# Reading the surface of a WXG100 protein, swap by swap

A lone tryptophan sits amid the acidic and greasy side chains of one helix in our target, a WXG100 family type VII secretion protein from Paenibacillus. Facing this helical surface is a 91-residue minibinder.

The target sequence: MNIQEAFNQLLANRMDYIGEHILSEMDDFQRLNDECSGLFAMLNAEMSEEMNRLWLEYEDKVILIQGLAESTMYEQGIKDGVELSRILSK

The starting binder: MSVKEKIKIAKILLKVAEKIVAFLEEAVKTGNIDEKTIEEARESLTEVLKELSIILREISGYISRERYFKLKKALKEIKNKYLEILEKIKQ

Modelled complex:
């Protein structure tokens, strides 16, 4: 397994851990997620089959964008943490 | 209900949907199953697919992109097979 594949596995494992153990304990996150799920259920009940297909494609794109943002922020957070540690140890 | 329990339910529903699709594929291929039974299976599949969509939305914020798309891919494969079956029934 090359280093890029190893990083992708690390990221996936960390996102699963953060979601299950950190986000699931955040009241604001849970409330917003429940509101989004409720809105989706209402929209899905009224969507045509064609509109539902478009919505699912839109949702997939949003999740891909979120994934790129998450990996970028995670990597930058590591870099920032190292830099801050170097600054504070001066 | 925990995110882990919802993921397990989603996997169970995927397996149920796969079995219903397999039943429908055989029914269309053989022609030996009555229309009432086929219609009941189609209604059951529609309900299962609706439940899957809801559960996937509920857990999407709590799991990795990779896990989400593995589940979504399985769902899309089932929907594609169902669409193929529907085209055969139009004959």
């Amino acid at each position: 397994m090359n280093i890029q594949e190893a990083f992708n596995q690390l990221l996936a494992n960390r996102m699963d851990y953060i979601g299950e153990h950190i986000l699931s304990e955040m009241d604001d996150f849970q409330r917003l997620n429940d509101e989004c799920s409720g809105l989706f259920a209402m929209l899905n009940a009224e969507m045509s089959e064609e509109m539902n297909r478009l919505w699912l494609e839109y949702e997939d794109k949003v999740i891909l964008i979120q994934g790129l943002a998450e990996s970028t922020m995670y990597e930058q957070g590591i870099k920032d943490g190292v830099e801050l540690s170097r600054i504070l140890s001066k | 209900m925990s995110v882990k329990e919802k993921i397990k339910i989603a996997k169970i529903l995927l397996k149920v949907a796969e079995k219903i699709v397999a039943f429908l594929e055989e029914a269309v291929k053989t022609g030996n199953i009555d229309e009432k039974t086929i219609e009941e299976a189609r209604e059951s599949l529609t309900e299962v697919l609706k439940e899957l969509s809801i559960i996937l939305r509920e857990i999407s914020g709590y799991i990795s992109r990779e896990r989400y798309f593995k589940l979504k891919k399985a769902l899309k494969e089932i929907k594609n097979k169902y669409l193929e079956i529907l085209e055969k029934i139009k004959q």

Every structure here is predicted, and every binding outcome is computed from those structures rather than measured. Each mutant is made from, and compared with, the best design so far, called the template. Swaps always refer to the binder.

## The turn between binder helices 2 and 3

How does predicted affinity change with Ser64Val + Tyr68Ser? It falls. Binder Ser64 hydrogen-bonds to target Asp16, and binder Tyr68 rests against target Ile63. Valine lacks serine's hydroxyl and serine lacks tyrosine's ring, so either could be responsible, but the mutant cannot be placed reliably enough to tell.

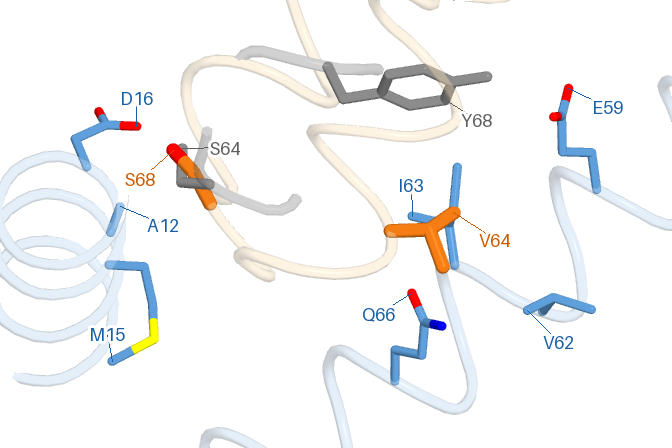
Ser64Val + Tyr68Ser, overlaid on the template's pose near target Ala12, Asp16 and Ile63, with old side chains gray, new ones orange and target residues blue. In every panel, a dashed line is a polar contact in that particular model; the text counts only contacts that most of the models share.

Would Tyr62Thr + Glu66His bind less well than the template? Yes, the prediction is weaker, with no trustworthy pose. Binder Tyr62 nestles among target Gly19, Leu23, Ser24, Phe29 and Asn33, while binder Glu66 only grazes target Ala12. Threonine is probably too small to cover the tyrosine's patch.

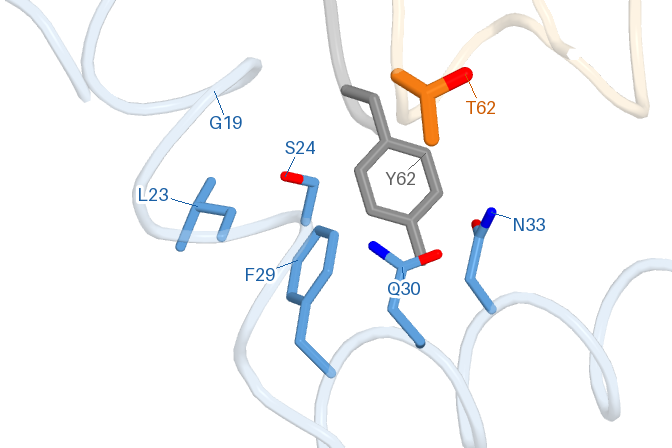
Tyr62Thr beside target Gly19, Leu23, Phe29 and Asn33.

What happens if we try Tyr62Asn + Arg65Leu + Lys72Tyr? Predicted binding weakens. Besides the ring at 62, the binder gives up Arg65, which lies along target Ile63, Leu64 and Gly67, and Lys72, which forms a salt bridge with target Asp60. The new pose is uncertain, so blame cannot be divided.

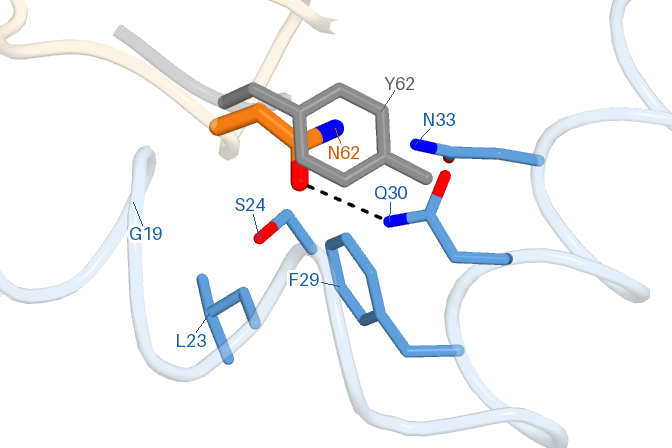
Tyr62Asn beside target Leu23, Ser24, Phe29 and Asn33.

## Binder helix 3 and its approach

Is Arg65Ser + Lys72His better, worse or a tie? Better, by prediction, and it becomes the template. Binder Ser65 leaves arginine's patch to touch target Gln66 and hydrogen-bond to target Glu70. Binder His72 trades the salt bridge for hydrogen bonds to the target's Asp60 and Leu56 backbone, while its ring contacts target Leu56, Glu59 and Ile63. Compact polar residues seem to fit well here, though neither swap is tested alone.

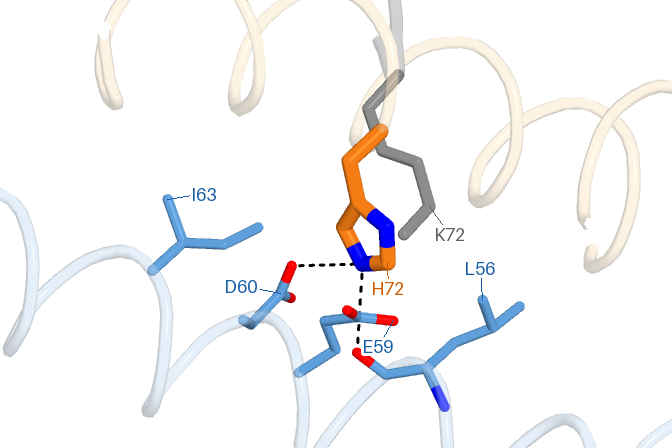
Lys72His among target Leu56, Glu59, Asp60 and Ile63.

Is it true that Ile63Arg + Leu75Phe boosts affinity? No, predicted affinity drops, and the binder's placement becomes unclear. Binder Ile63 and Leu75 only brush target Asp16 and Leu56, respectively, so lost contacts explain little. The larger replacements may crowd the interface or disturb the binder's fold.

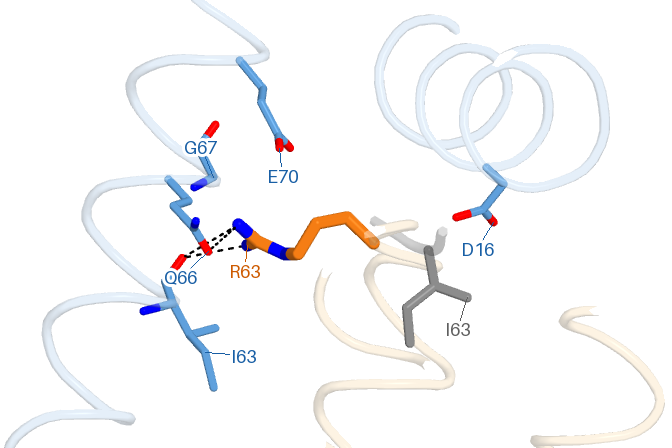
Ile63Arg near target Asp16, Gln66 and Glu70.

Would Ile63Val + Leu86Met bind any differently? Essentially no, according to the model, so the template stays. Binder Val63 skims target Asp16 and Glu70, and binder Met86 loses leucine's faint touch on target Glu49. Both are mild exchanges between hydrophobic residues.

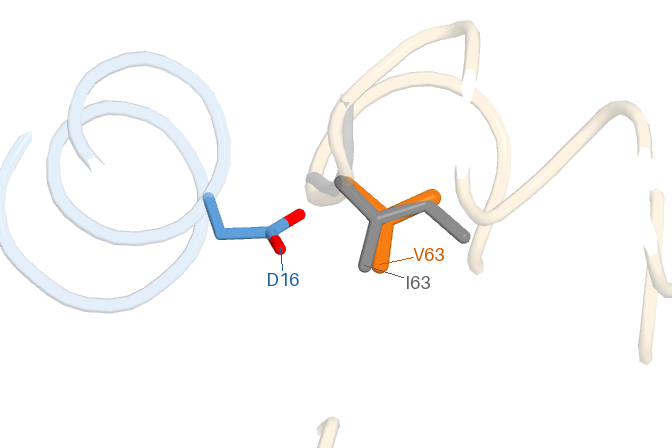
Ile63Val near target Asp16.

What does Phe69Leu do to predicted affinity? It holds steady, and the swap is set aside. Leucine leans on target Ile63 just as phenylalanine does, suggesting that this contact needs no aromatic ring.

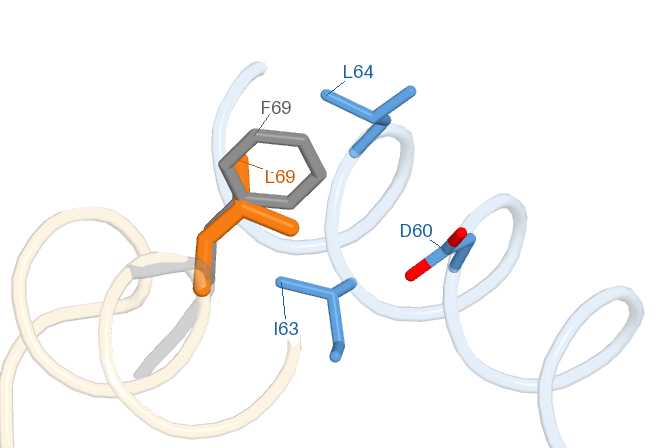
Phe69Leu facing target Asp60, Ile63 and Leu64.

## Binder helix 2 and the flanking positions

Does Ile54Asn bind less well than the template? No, it is predicted to bind better and is carried forward. Asparagine keeps isoleucine's contact with target Ala41 and adds a hydrogen bond to target Asn44, which the backbone of binder Lys50 now also engages. An amide can both donate and accept hydrogen bonds, making it a natural partner for another amide.

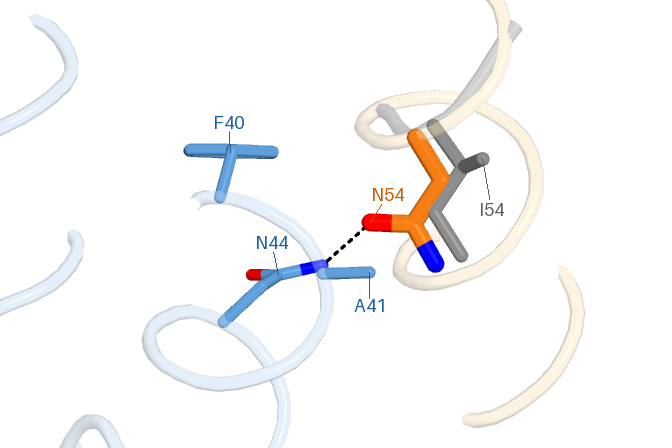
Ile54Asn beside target Phe40, Ala41 and Asn44.

What becomes of binding with Tyr62Trp + Glu66Arg? It gets much weaker in the prediction, and no dependable pose emerges. Binder position 66 has little contact to lose, so suspicion falls on 62. Tryptophan is aromatic but may be the wrong shape for the hollow by target Leu23 and Phe29.

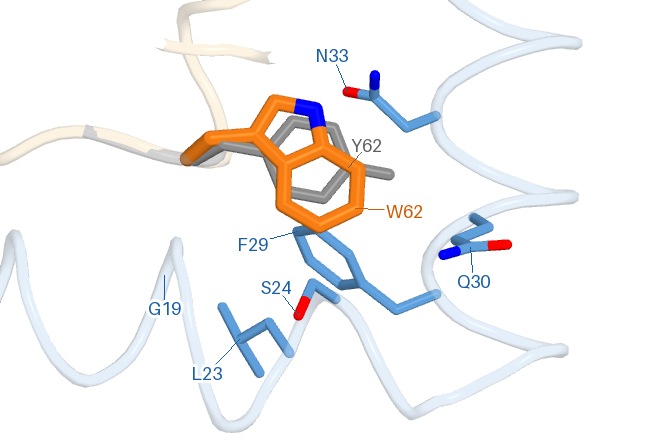
Tyr62Trp beside target Gly19, Leu23, Phe29 and Asn33.

How would you rank Lys50Gln + Lys79Ala: better, worse or tied? It is predicted to be far worse, with the pose in doubt. Binder Lys50 bonds to target Asn44 through its backbone, which glutamine could in principle preserve. Binder Lys79 pairs with target Glu49, hydrogen-bonds to target Asn52 and lies against target Leu56. Alanine is too short to replace it, making that the likelier cause.

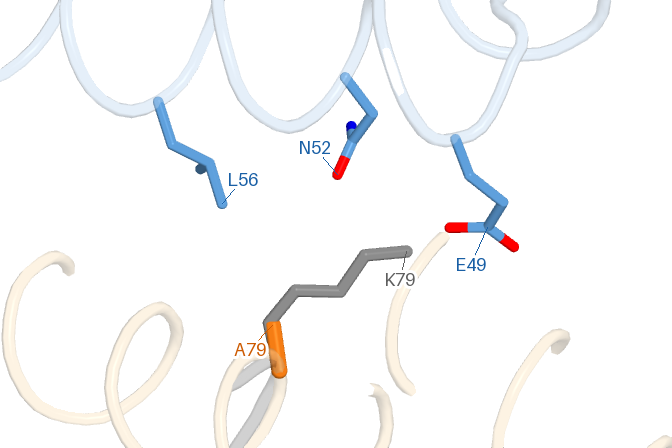
Lys79Ala, overlaid on the template's pose near target Glu49, Asn52 and Leu56.

True or false: does Ser53Lys + Arg57His raise affinity? True, predicted affinity goes up, and both swaps join the template. Binder Lys53 keeps serine's contact with target Phe40 and reaches farther, hydrogen-bonding to target Asn44 and Asn52. Binder His57 loses arginine's salt bridge to target Glu59 but stays against target Ser37 and Phe40, adding a hydrogen bond to that serine and a contact with target Cys36. Together, the gains apparently outweigh the lost charge pair.

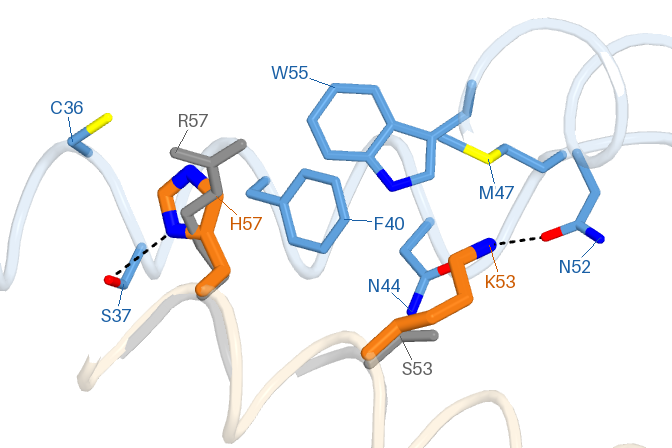
Ser53Lys + Arg57His among target Cys36, Ser37, Phe40, Asn44 and Asn52.

Does Glu25Asp + Lys73Arg change how the binder holds on? Not appreciably, in the model, and the template is unchanged. Both swaps conserve charge, and neither position has a lasting target contact before or after.

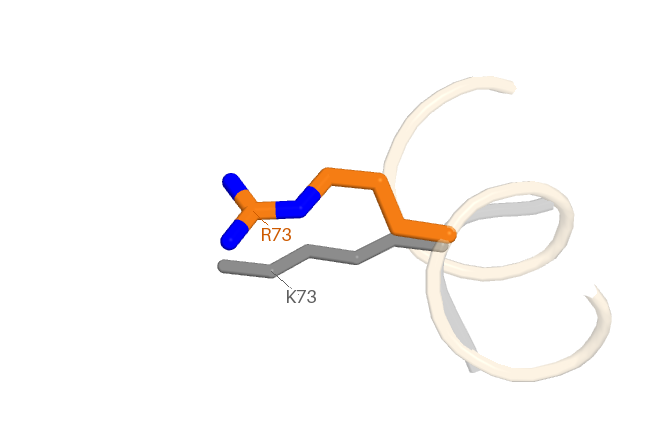
Lys73Arg, with no target residue close enough to draw.

Which way does predicted affinity move with Asn54Thr? It falls. Threonine still hydrogen-bonds to target Asn44 but no longer rests on target Ala41, and binder His57 loses its packing against target Ser37. Isoleucine offers the packing and threonine the hydrogen bond, so asparagine probably wins by offering both.

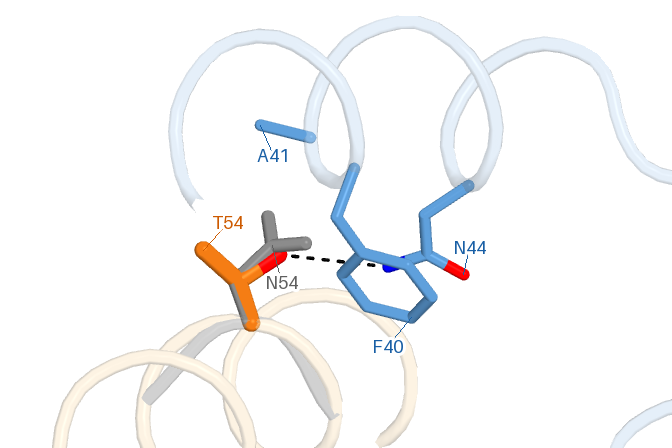
Asn54Thr beside target Phe40, Ala41 and Asn44.

## Across both binder helices

Would Arg67Leu weaken binding? No, it is predicted to bind about as well, and the template keeps arginine. Leucine gives up a salt bridge to target Glu20 and merely brushes target Asp16. Charge pairs exposed to water often contribute little, which may be the case here.

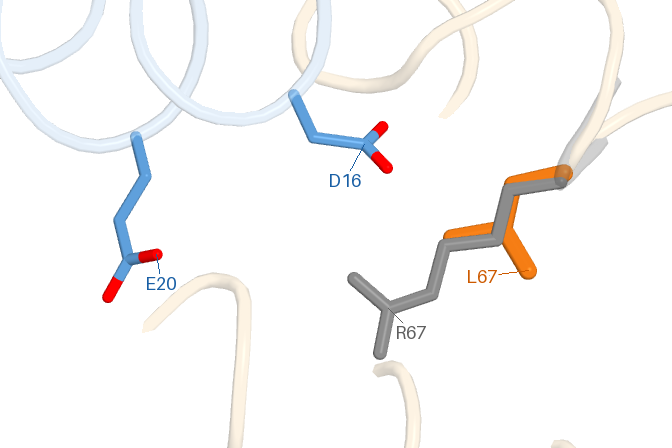
Arg67Leu near target Asp16 and Glu20.

What if we go with Gly61Tyr + Tyr62His + His72Glu? Predicted binding drops sharply, leaving no credible pose. A bulky ring replaces binder Gly61 close to target Leu23 and Phe29, the neighboring ring shrinks, and binder position 72 turns negative where it faces target Glu59 and Asp60. Crowding, lost packing and repulsion are all plausible.

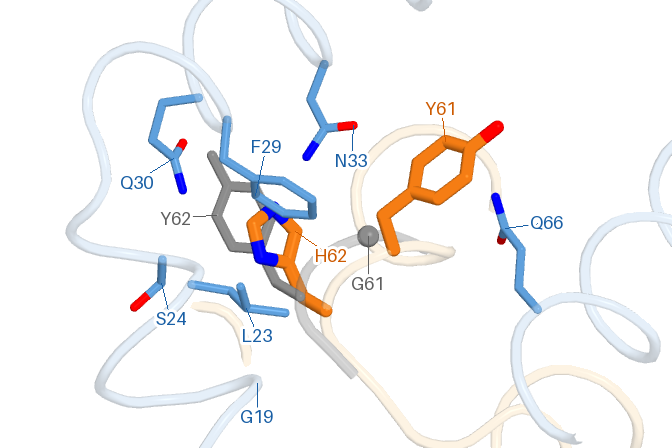
Gly61Tyr + Tyr62His near target Leu23, Phe29 and Asn33.

Does Phe69Tyr + Leu75Ala come out ahead, behind or level? Behind, in predicted binding. Binder Tyr69 keeps target Ile63 and adds target Leu64, but binder Ala75 cannot reach target Leu56 as leucine does. That lost hydrophobic contact is the likelier cost, although burying the new hydroxyl could also matter.

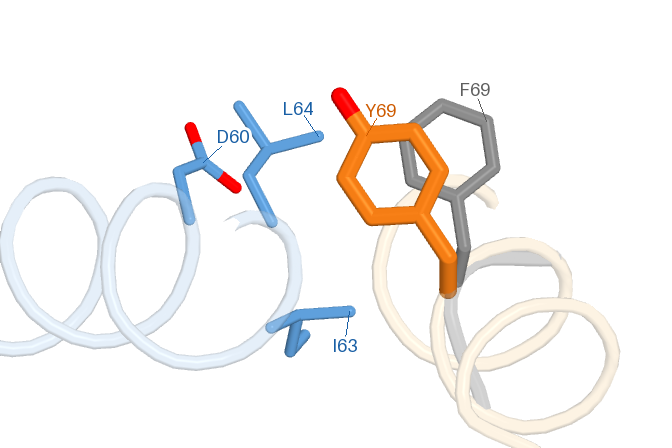
Phe69Tyr facing target Asp60, Ile63 and Leu64.

Is it true that Ser60Lys + Arg67Leu + Lys79Asn strengthens binding? Yes, predicted affinity rises, giving a new template. Binder Ser60 hardly meets target Gln66, whereas lysine forms a salt bridge with target Glu59. Binder Asn79 gives up the pairing with target Glu49 but hydrogen-bonds to target Asn52 and stays on target Leu56. Arg67Leu again drops the bridge to target Glu20; since it tied alone, the gain probably comes from one or both of the others.

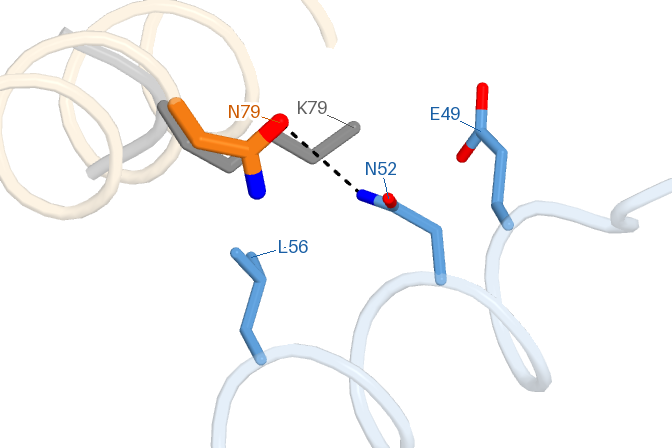
Lys79Asn beside target Glu49, Asn52 and Leu56.

Would Tyr62Asn + Tyr68Phe bind differently from this template? Yes, more weakly, the model says. Binder Asn62 hydrogen-bonds to the target backbone at Gly19 and Glu20 but abandons target Leu23, Ser24, Phe29 and Asn33. Binder Phe68 still lies on target Glu59 and Ile63, minus tyrosine's hydrogen bond to the glutamate. The new polar bonds at 62 seem a poor substitute for broad packing.

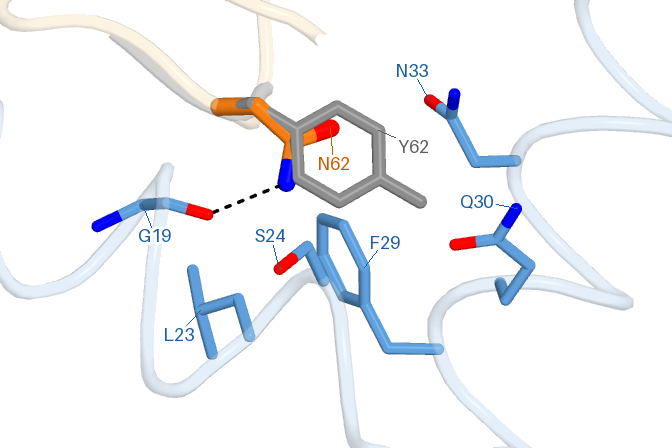
Tyr62Asn beside target Gly19, Leu23, Ser24 and Phe29.

How does predicted affinity respond to Glu66Lys + Tyr68Ala? It rises, and both swaps are kept. Binder Lys66 retains the contact with target Ala12 and gains a hydrogen bond to target Gln9. Binder Ala68 lets go of target Glu59 but still touches target Ile63. Meanwhile, binder Phe69 gains target Leu64, and binder His72 rests against target Asp60 instead of hydrogen-bonding to it. The ring at 68 appears dispensable here, though the swaps must share the credit.

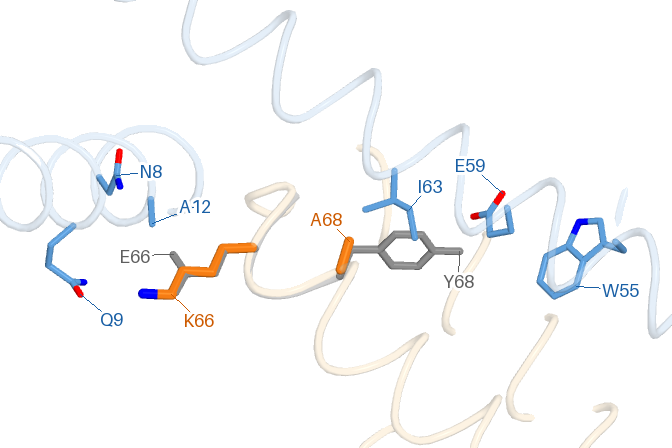
Glu66Lys + Tyr68Ala near target Gln9, Ala12, Glu59 and Ile63.

## The whole interface

This last mutant is the best design overall, with a confidently modelled interface and predicted binding far stronger than at the start.

Its sequence: MSVKEKIKIAKILLKVAEKIVAFLEEAVKTGNIDEKTIEEARESLTEVLKELKNILHEIKGYISSKLAFKLHKALKEINNKYLEILEKIKQ

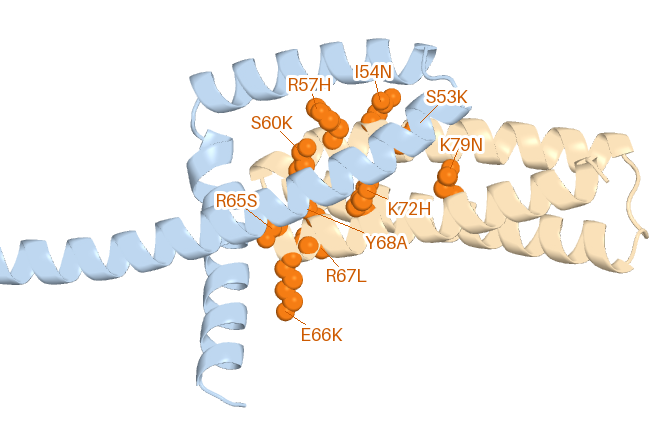
The final complex, with the target pale blue, the binder pale orange and side chains that differ from the start as orange spheres.

The predictions favor keeping binder Tyr62 against target Leu23 and Phe29: every mutant replacing it fares worse, although each carries other swaps too. Nearby, they favor small hydroxyl side chains, Ser64 and Ser65, for target Asp16 and Glu70, with binder Lys66 reaching target Gln9.

Elsewhere they favor side chains that pack and hydrogen-bond at once: binder Lys53 and Asn54 around target Asn44, and binder His72 and Asn79 along target Leu56. Binder His57 covers target Phe40, and binder Lys53 and His72 both touch the target's lone tryptophan, Trp55. Hydrophobic residues suit binder positions 69 and 75, while alanine suffices at 68. Binder Lys60 and Lys76 complement the target's acidic Glu57, Glu59 and Asp60, though several other salt bridges prove expendable.

The predictions argue against threonine or isoleucine at binder position 54. Less certainly, because these swaps come in combinations, they discourage added bulk at 61 or 63, an acid at 72, and alanine at 75 or 79.